# Mutating a minibinder against a GIY-YIG nuclease family protein

## The starting design

The starting design was an 86-residue minibinder that laid two helices against its target, a GIY-YIG nuclease family protein from Brevundimonas. All structures and outcomes described here came from computation, and none was measured in an experiment.

Target sequence: MAWVPGSAAPPRNDGKGEGLLRNPDAIIAAYIMASRRNGTIYTGVTSDLHDRVWKHKLGTYRGFTDAHCCKGLVWFEPHLGMTEAIAREKQIKKWRRAWKLELIEAANPVWEDLAADWYG

Starting binder sequence: DAEELFEKVLELLQRLIWKAVVRGNWRIYRILMKFFQRLAAIKREMEQGGEGGEEELEALLREIEEAVRSDENREFREIFREIISQ

Folding the sequences together gives this model.
């Protein structure tokens, strides 16, 4: 079971199996979710990346779904503020699909879910 | 100049934070987030006409280098060299 220091009072921290379950420092980010490698992608922006990615994963099970529902976090970019993050998100949303795929694959060529261990 | 250095430090921290999150390295993650907050403060001061931005950026860069120096995982040091040497 993953535990983060300073979160809900765990019995002890032995330094094993740690995940970013409740990061007290929220990440402001532009990000891309995907349904699978080279699948449907979704570009978004958030003031709290961990909370937002959790909602994407949960919302897909609630039937707000079609080819646009995406559960894997395949890319993100931390930003210093929401103004910068929003501008980046708008820029990326206007890109052709091929450019978005190049962006993802430059940092994550195998399309791993970067958040796979965040909620365990 | 200060603006060019700012962009390099921003790119560096973005890439280091990305790696720390992917690797689950919470110790270095928390350090990097503190540096990210300092970078935000430096940016605000520079936008208000402050003149000490380059010195503050250079100091921050030295602290980032120290933070990744003792990391047994080469990936952080390699990211640092890649971005700063360019």
């Amino acid at each position: 079971m993953a535990w983060v220091p300073g979160s809900a009072a765990p019995p002890r921290n032995d330094g094993k199996g740690e995940g970013l379950l409740r990061n007290p420092d929220a990440i402001i980010a532009a990000y891309i979710m995907a349904s699978r490698r080279n699948g449907t992608i979704y570009t978004g922006v958030t003031s709290d990346l961990h909370d937002r990615v959790w909602k994407h994963k949960l919302g897909t099970y609630r039937g707000f779904t079609d080819a646009h529902c995406c559960k894997g976090l395949v890319w993100f970019e931390p930003h210093l503020g929401m103004t910068e993050a929003i501008a980046r998100e708008k820029q990326i949303k206007k890109w052709r699909r091929a450019w978005k795929l190049e962006l993802i694959e430059a940092a994550n060529p195998v399309w791993e879910d970067l958040a796979a261990d965040w909620y365990g | 100049d200060a603006e060019e250095l700012f962009e390099k430090v921003l790119e560096l921290l973005q890439r280091l934070i990305w790696k720390a999150v992917v690797r689950g390295n919470w110790r270095i993650y928390r350090i990097l987030m503190k540096f990210f907050q300092r970078l935000a403060a430096i940016k605000r001061e520079m936008e208000q006409g402050g003149e000490g931005g380059e010195e503050e950026l250079e100091a921050l860069l030295r602290e980032i280098e120290e933070a990744v120096r003792s990391d047994e995982n080469r990936e952080f040091r390699e990211i640092f060299r890649e971005i700063i040497s360019q």

Binder residues F6 and L10 on helix 1, with F36, L39 and A40 on helix 2, surrounded target L80. Binder Q14, I17 and F36 met target P78, and Q14 also hydrogen-bonded to its backbone. Farther along helix 1, W18 lay against target F76, A107 and L114 and bonded to the F76 backbone, while V21 touched target F76 and W118.

On helix 2, binder W26 touched target L20, and Y29 met target I27 and hydrogen-bonded to the backbone of target D25. Binder R30 bonded to the backbone of target P5, and binder K43 formed a salt bridge with target E84. Every mutation below was made in the binder, and each step began from the best design so far.

## Step 1: L10F + V22A

L10F + V22A, both in helix 1, ranked far worse than the starting design. Phenylalanine at position 10 still reached target L80, while position 22 traded a faint contact with target L114 for one with A107. The binder shifted, and although its V21 gained target L114, it lost W118. Binder Q14 stopped packing against target P78, and the bond from binder W18 to the target F76 backbone disappeared. The larger ring may have displaced the helix, but its effect could not be separated from that of V22A.

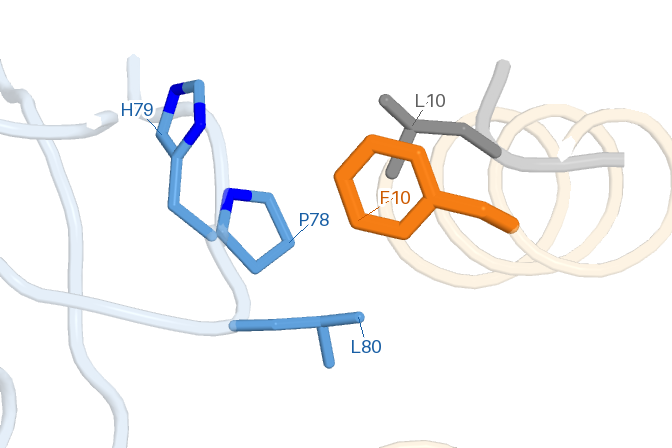
L10F beside target P78, H79 and L80, with the old side chain in gray, the new one in orange and target residues in blue. Each close-up shows one of several predicted models, with close polar atoms joined by dashes; the text goes by what most predictions agree on, which may be fewer bonds.

## Step 2: M33L

M33L brought a predicted gain and was carried forward. The methionine in helix 2 had only grazed target D25 and A26, whereas leucine settled against D25. Leucine is similarly hydrophobic but branched and less flexible, so it may have offered this target loop a better-defined surface.

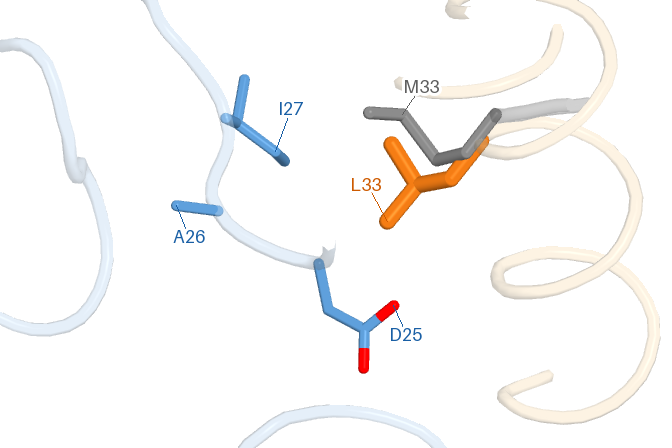
M33L with target D25, A26 and I27.

## Step 3: F6Y + L10V

With F6Y + L10V, the design ranked worse. Tyrosine kept the contact between position 6 and target L80, but the shorter valine at position 10 no longer held any consistent contact with the target. The binder moved, and its K43 lost the salt bridge to target E84. Thinner hydrophobic cover over L80 was a plausible cause, though the added tyrosine hydroxyl might also have contributed.

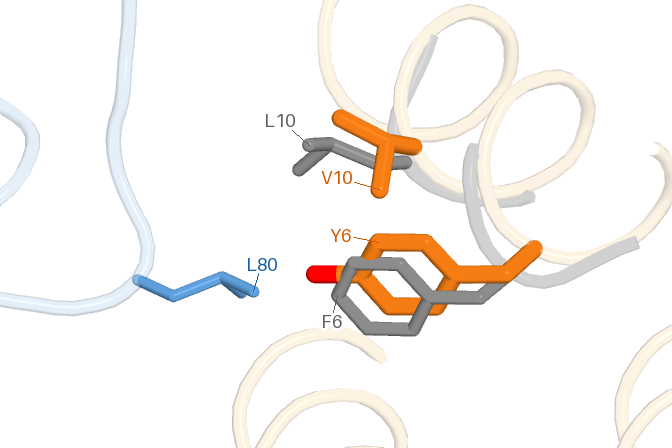
F6Y + L10V around target L80.

## Step 4: L10E + K43Q

A large predicted loss followed L10E + K43Q. Glutamate at position 10 only brushed target L80, and neutral glutamine at position 43 replaced the salt bridge to target E84 with marginal contacts to L80 and E84. A carboxylate is costly to shield from water and makes a poor partner for a leucine, which could explain the loss, but this step alone could not divide the cost between the mutations.

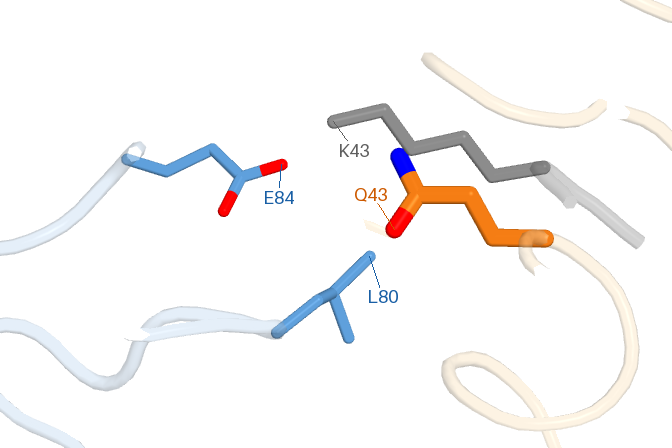
K43Q with target L80 and E84.

## Step 5: W18D

W18D ranked far worse. In the best design so far, this helix 1 tryptophan covered target W75, F76, A107, N108 and L114, a largely nonpolar patch. With aspartate in its place, the binder could not be positioned reliably on the target. The mutation removed a broad hydrophobic surface and introduced a charge, and both changes probably counted against it.

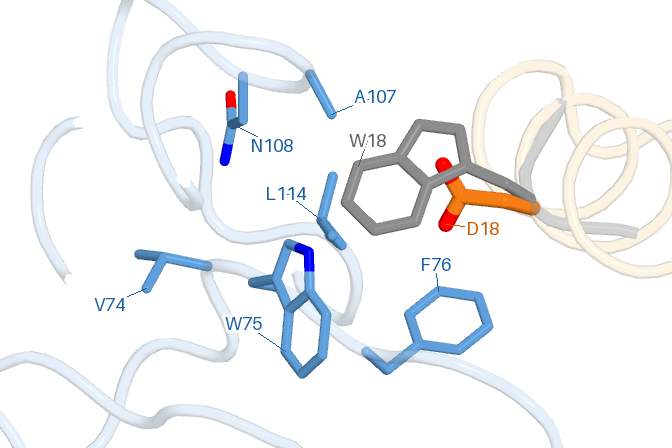
W18D, with the variant laid onto the earlier design's pose, beside target V74, W75, F76, A107, N108 and L114.

## Step 6: F36Y + A40V

The helix 2 pair F36Y + A40V also produced a large predicted loss. Binder F36 had rested against target P78, H79 and L80, with A40 beside L80, but the variant had no dependable placement. Both mutations added bulk, and tyrosine added a polar group as well. The site may have been too tight for one or both.

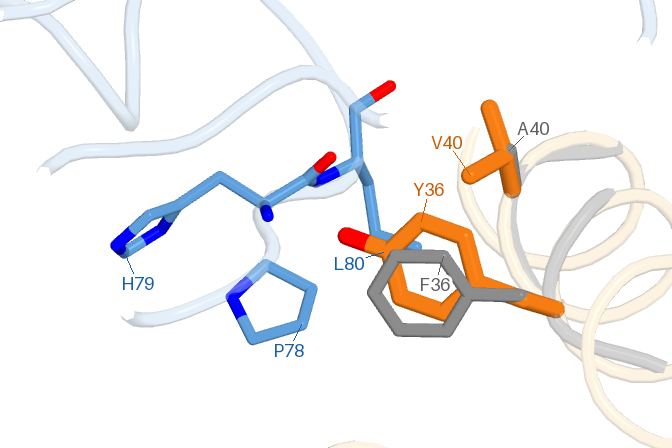
F36Y + A40V, with the variant superimposed on the earlier design's pose, near target P78, H79 and L80.

## Step 7: V21A + Q37R

V21A + Q37R ranked far better, and both mutations joined M33L in the best design so far. Valine at position 21 had lain against target F76 and W118, whereas the alanine residue hydrogen-bonded to W118 through its own backbone. In helix 2, arginine kept the bond that glutamine had made to the backbone of target P24. Binder V22 now packed against target L114, and binder Y29 both touched target D25 and bonded to its backbone.

The smaller alanine may have let helix 1 approach more closely, while arginine placed a positive charge near the acidic target D25. Either or both could have supplied the gain.

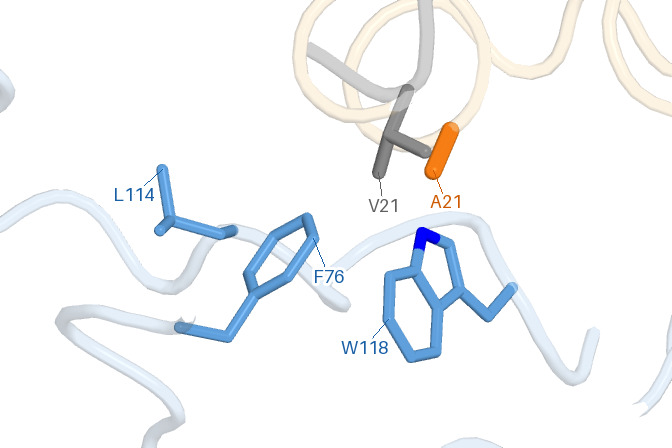
V21A with target F76, L114 and W118.

## Step 8: F6T + L39I

F6T + L39I gave a large predicted loss. Both original residues had pressed against target L80, but threonine made no lasting target contact and isoleucine only skimmed L80. As the binder shifted, its I17 left target P78, and its A21 and Y29 lost their hydrogen bonds to target W118 and D25. Both replacements branch close to the backbone and are less favorable in a helix than leucine, so poorer reach and helix geometry may each have played a part.

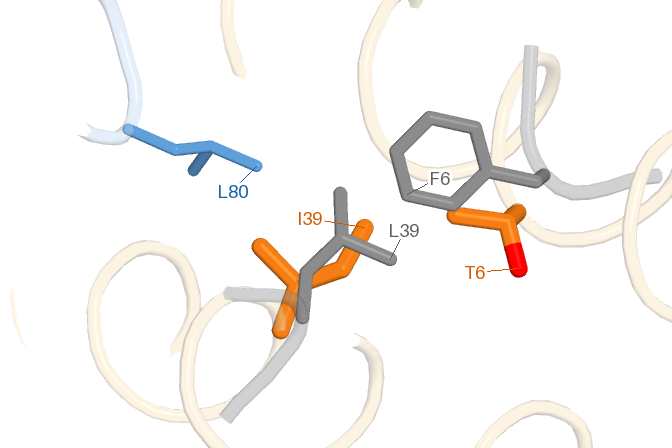
F6T + L39I around target L80.

## Step 9: G24R

The variant G24R ranked far worse. The glycine, in the loop between the binder's two interface helices, had made no regular contact with the target. Arginine formed salt bridges with target E112 and D117 and bonded to the backbone of target D113. Binder I17 and A21 also gained target F76, and binder W18 gained W75.

However, binder W18 lost target L114, and the hydrogen bonds from binder A21 to target W118 and from binder Y29 to target D25 vanished. This exchange did not clearly explain so large a loss. Glycine can adopt backbone angles that strain other residues, and the loop may have needed that freedom.

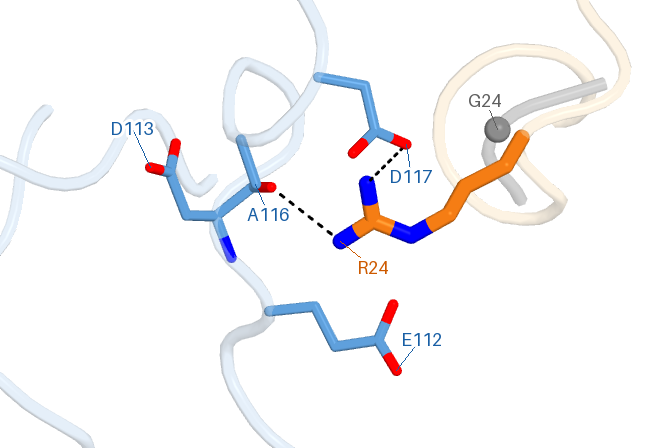
G24R, with the old binder laid onto the new pose, near target E112, D113, A116 and D117.

## Step 10: R37E

R37E led to a predicted loss. Glutamate could not donate the hydrogen bond that arginine had made to the backbone of target P24, and it was left at the edge of contact with that residue. Binder Y29 also stopped packing against target D25. The target loop appeared to prefer a hydrogen-bond donor here, and a negative charge near D25 may have been repelled.

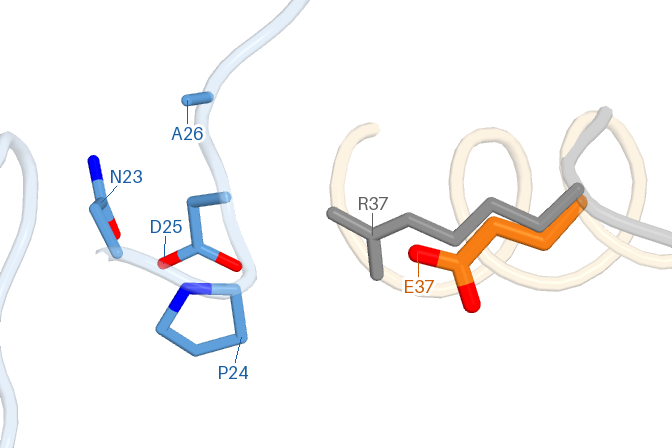
R37E beside target N23, P24, D25 and A26.

## Step 11: W18L

W18L ranked better and was kept. Tryptophan had touched target F76, A107 and L114, while leucine touched W75, F76 and A107, and the binder settled into a different position. Its Q14 gained target E77, I17 gained target F76, and K19 bonded to the backbone of target A107. In exchange, binder A21 lost its bond to target W118, and binder Y29 lost its contacts with target D25.

Unlike aspartate, leucine preserved the hydrophobic character of the position. Its smaller size probably let the neighboring residues of helix 1 lie closer to the target strand.

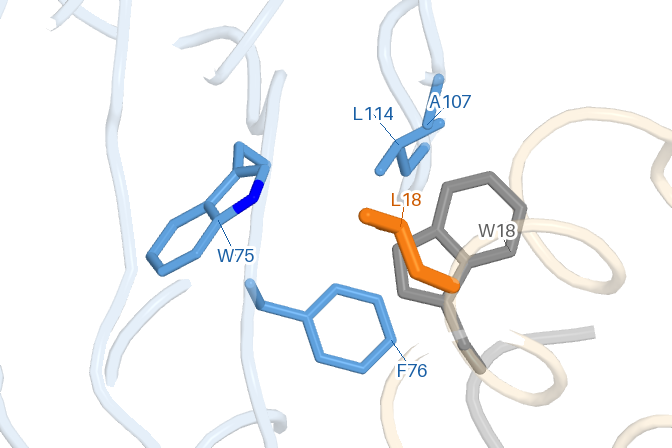
W18L with target W75, F76, A107 and L114.

## Step 12: I17L

I17L left the ranking about the same and was not adopted. Leucine in helix 1 kept the contact with target P78 but gave up F76. Meanwhile, binder W26 and Y29 picked up target P5, and binder R30 met target W3. These contacts near the target's N-terminus brought no net benefit, and either aliphatic side chain seemed adequate at position 17.

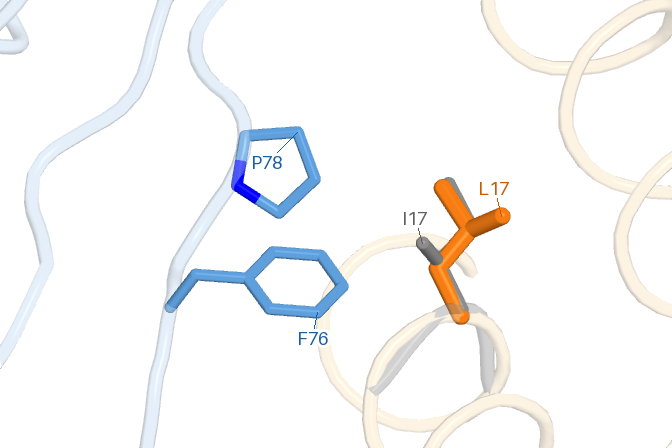
I17L next to target F76 and P78.

## Step 13: F6H + K19H

There was little predicted change with F6H + K19H, and neither was retained. Histidine at position 6 made only a light contact with target L80, and histidine at position 19 lost the lysine's bond to the backbone of target A107. Neither original interaction therefore appeared essential in this design, which suggested that position 6 had some latitude.

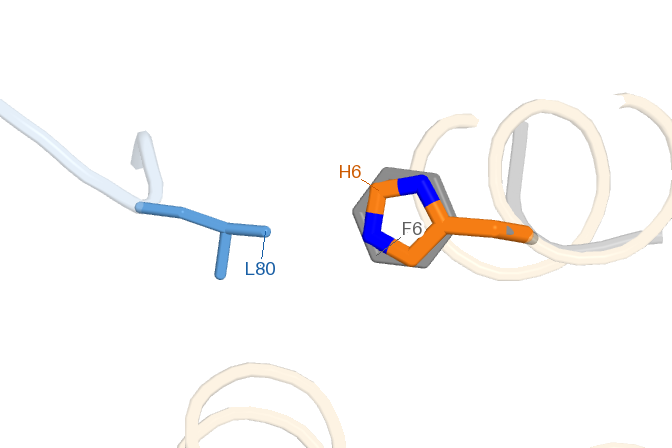
F6H beside target L80.

## Step 14: V22T + R37K

V22T + R37K ranked about level with the best design so far, which stayed in place. Threonine, close to valine in shape, kept the contacts with target A107, N108 and L114. By this stage binder R37 lay against target D25, forming a salt bridge and a bond to its backbone. Lysine still touched D25 but bonded to the backbone of target A26 instead, without the salt bridge. Preserving shape at one position, and charge and donor ability at the other, was apparently enough.

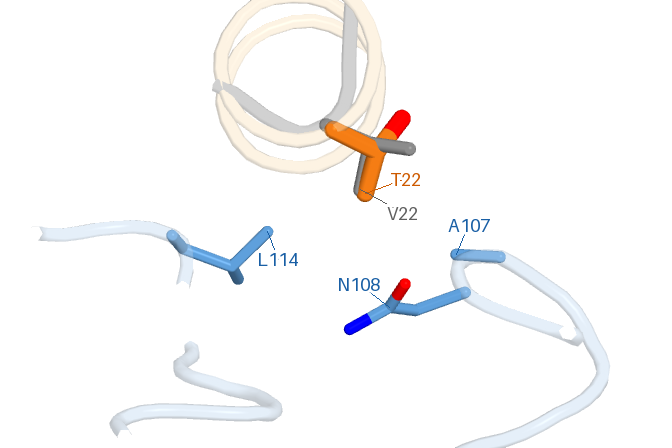
V22T with target A107, N108 and L114.

## Step 15: Y29M + K43R

The combination Y29M + K43R made no appreciable difference and was set aside. Tyrosine had lain against target F76, whereas methionine met target P5, and binder A21 gained target L114. Arginine at position 43 reproduced lysine's packing against target L80 and its salt bridge with E84, as might be expected of another long, basic side chain.

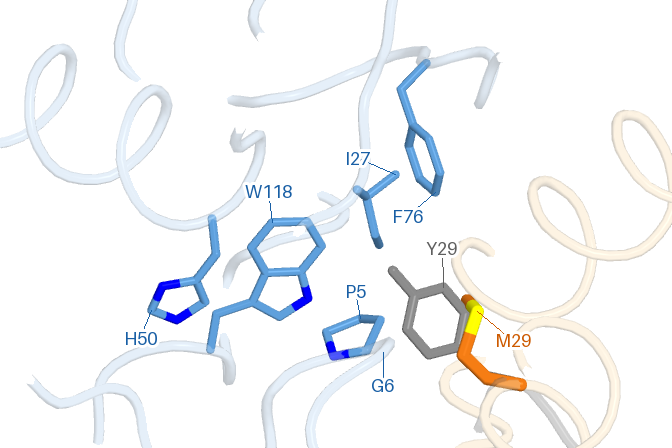
Y29M among target P5, G6, I27, H50, F76 and W118.

## Step 16: L18F

L18F caused a large predicted loss. Phenylalanine retained leucine's contacts with target W75, F76 and A107 and added L114, but binder K19 lost its bond to the A107 backbone. That bond seemed an insufficient explanation, since it had disappeared in step 13 with little effect. More plausibly, the rigid ring fitted this patch less well than leucine did, consistent with leucine's earlier advantage over tryptophan.

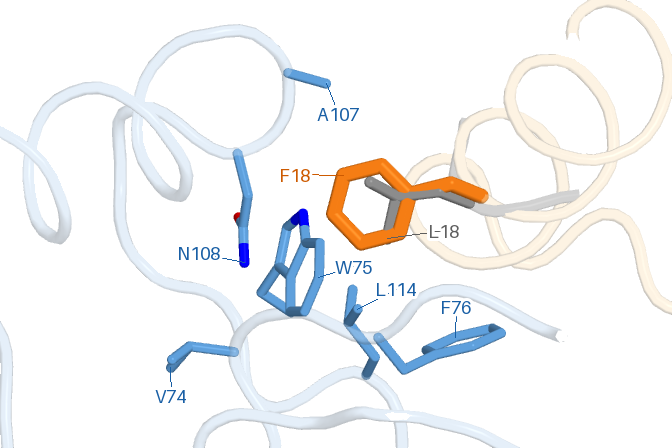
L18F with target V74, W75, F76, A107, N108 and L114.

## Step 17: W26V

After W26V the ranking was essentially unchanged, and the mutation was not kept. The helix 2 tryptophan had been only loosely in contact with target L114, D117 and W118. Valine met target W3 instead, and binder Y29 gained target P5. The large ring apparently contributed little in this pose.

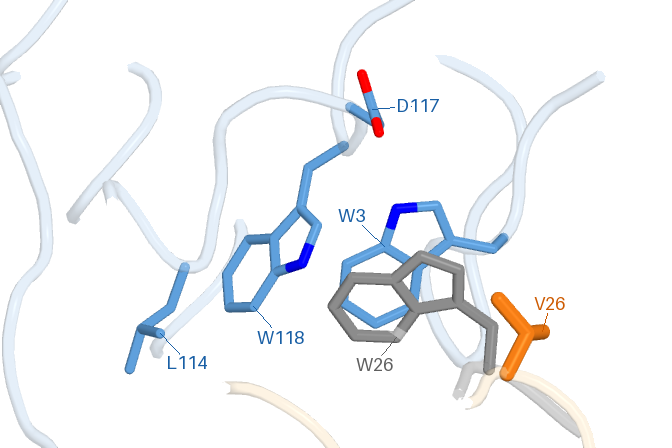
W26V with target W3, L114, D117 and W118.

## Step 18: W26K

W26K likewise ranked about the same, so tryptophan stayed. Lysine replaced the ring's glancing contacts with a salt bridge to target D117. Ion pairs at the edge of an interface compete with water and often add little, which could explain why aromatic, aliphatic and basic residues fared alike here.

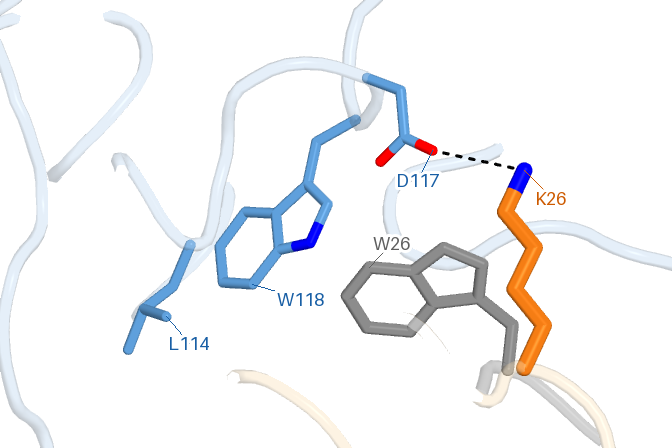
W26K near target L114, D117 and W118.

## Step 19: K43S

K43S yielded neither a clear predicted gain nor a loss and was not carried forward. Serine lost the salt bridge to target E84 and scarcely reached target L80, and binder L39 also lost its contact with L80. The salt bridge thus seemed dispensable. This pointed to L10E as the likelier cause of the loss in step 4, although that step used a different replacement for K43 in an earlier design.

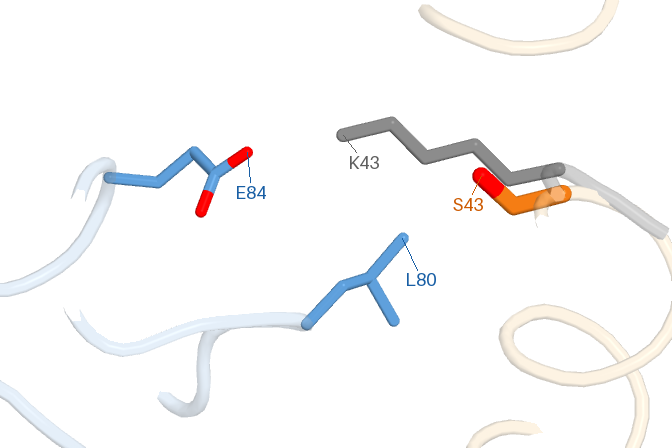
K43S with target L80 and E84.

## The final design

The best design overall was the one reached in step 11, carrying W18L + V21A + M33L + Q37R. It ranked far better than the starting design, and its interface was predicted with confidence.

Final binder sequence: DAEELFEKVLELLQRLILKAAVRGNWRIYRILLKFFRRLAAIKREMEQGGEGGEEELEALLREIEEAVRSDENREFREIFREIISQ

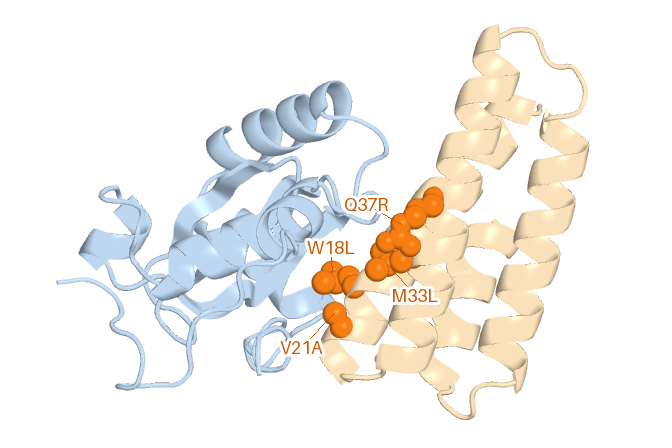
The whole final complex, with the target in pale blue, the binder in pale orange and the side chains that differ from the start as orange spheres.

## What this target wants from a binder

The predictions favored hydrophobic cover over target L80, supplied by binder F6, L10, F36 and L39. Every variant that altered position 10, 36 or 39 ranked worse or far worse, although each carried a second mutation. The cautious choice was to keep these residues and the small A40, and to avoid charge or added bulk among them.

Along the target strand from W75 to P78, binder Q14 supplied a hydrogen bond, and I17, L18 and A21 supplied compact nonpolar surfaces, with V22 covering target A107, N108 and L114. Position 18 showed the clearest preference: leucine ranked above both aromatic residues, and aspartate was strongly disfavored. Beside the target loop from P24 to I27, the predictions favored leucine at binder position 33 and a basic hydrogen-bond donor over glutamate at position 37. Alanine at position 21 and arginine at position 37 earned their large predicted gain as a pair.

Binder positions 26 and 43 accepted quite different side chains, and salt bridges from them made little predicted difference. Glycine was strongly favored over arginine at binder position 24, despite arginine's new salt bridges. Overall, the predictions favored well-fitted hydrophobic side chains and backbone hydrogen bonds over extra bulk or extra charge pairs at the rim.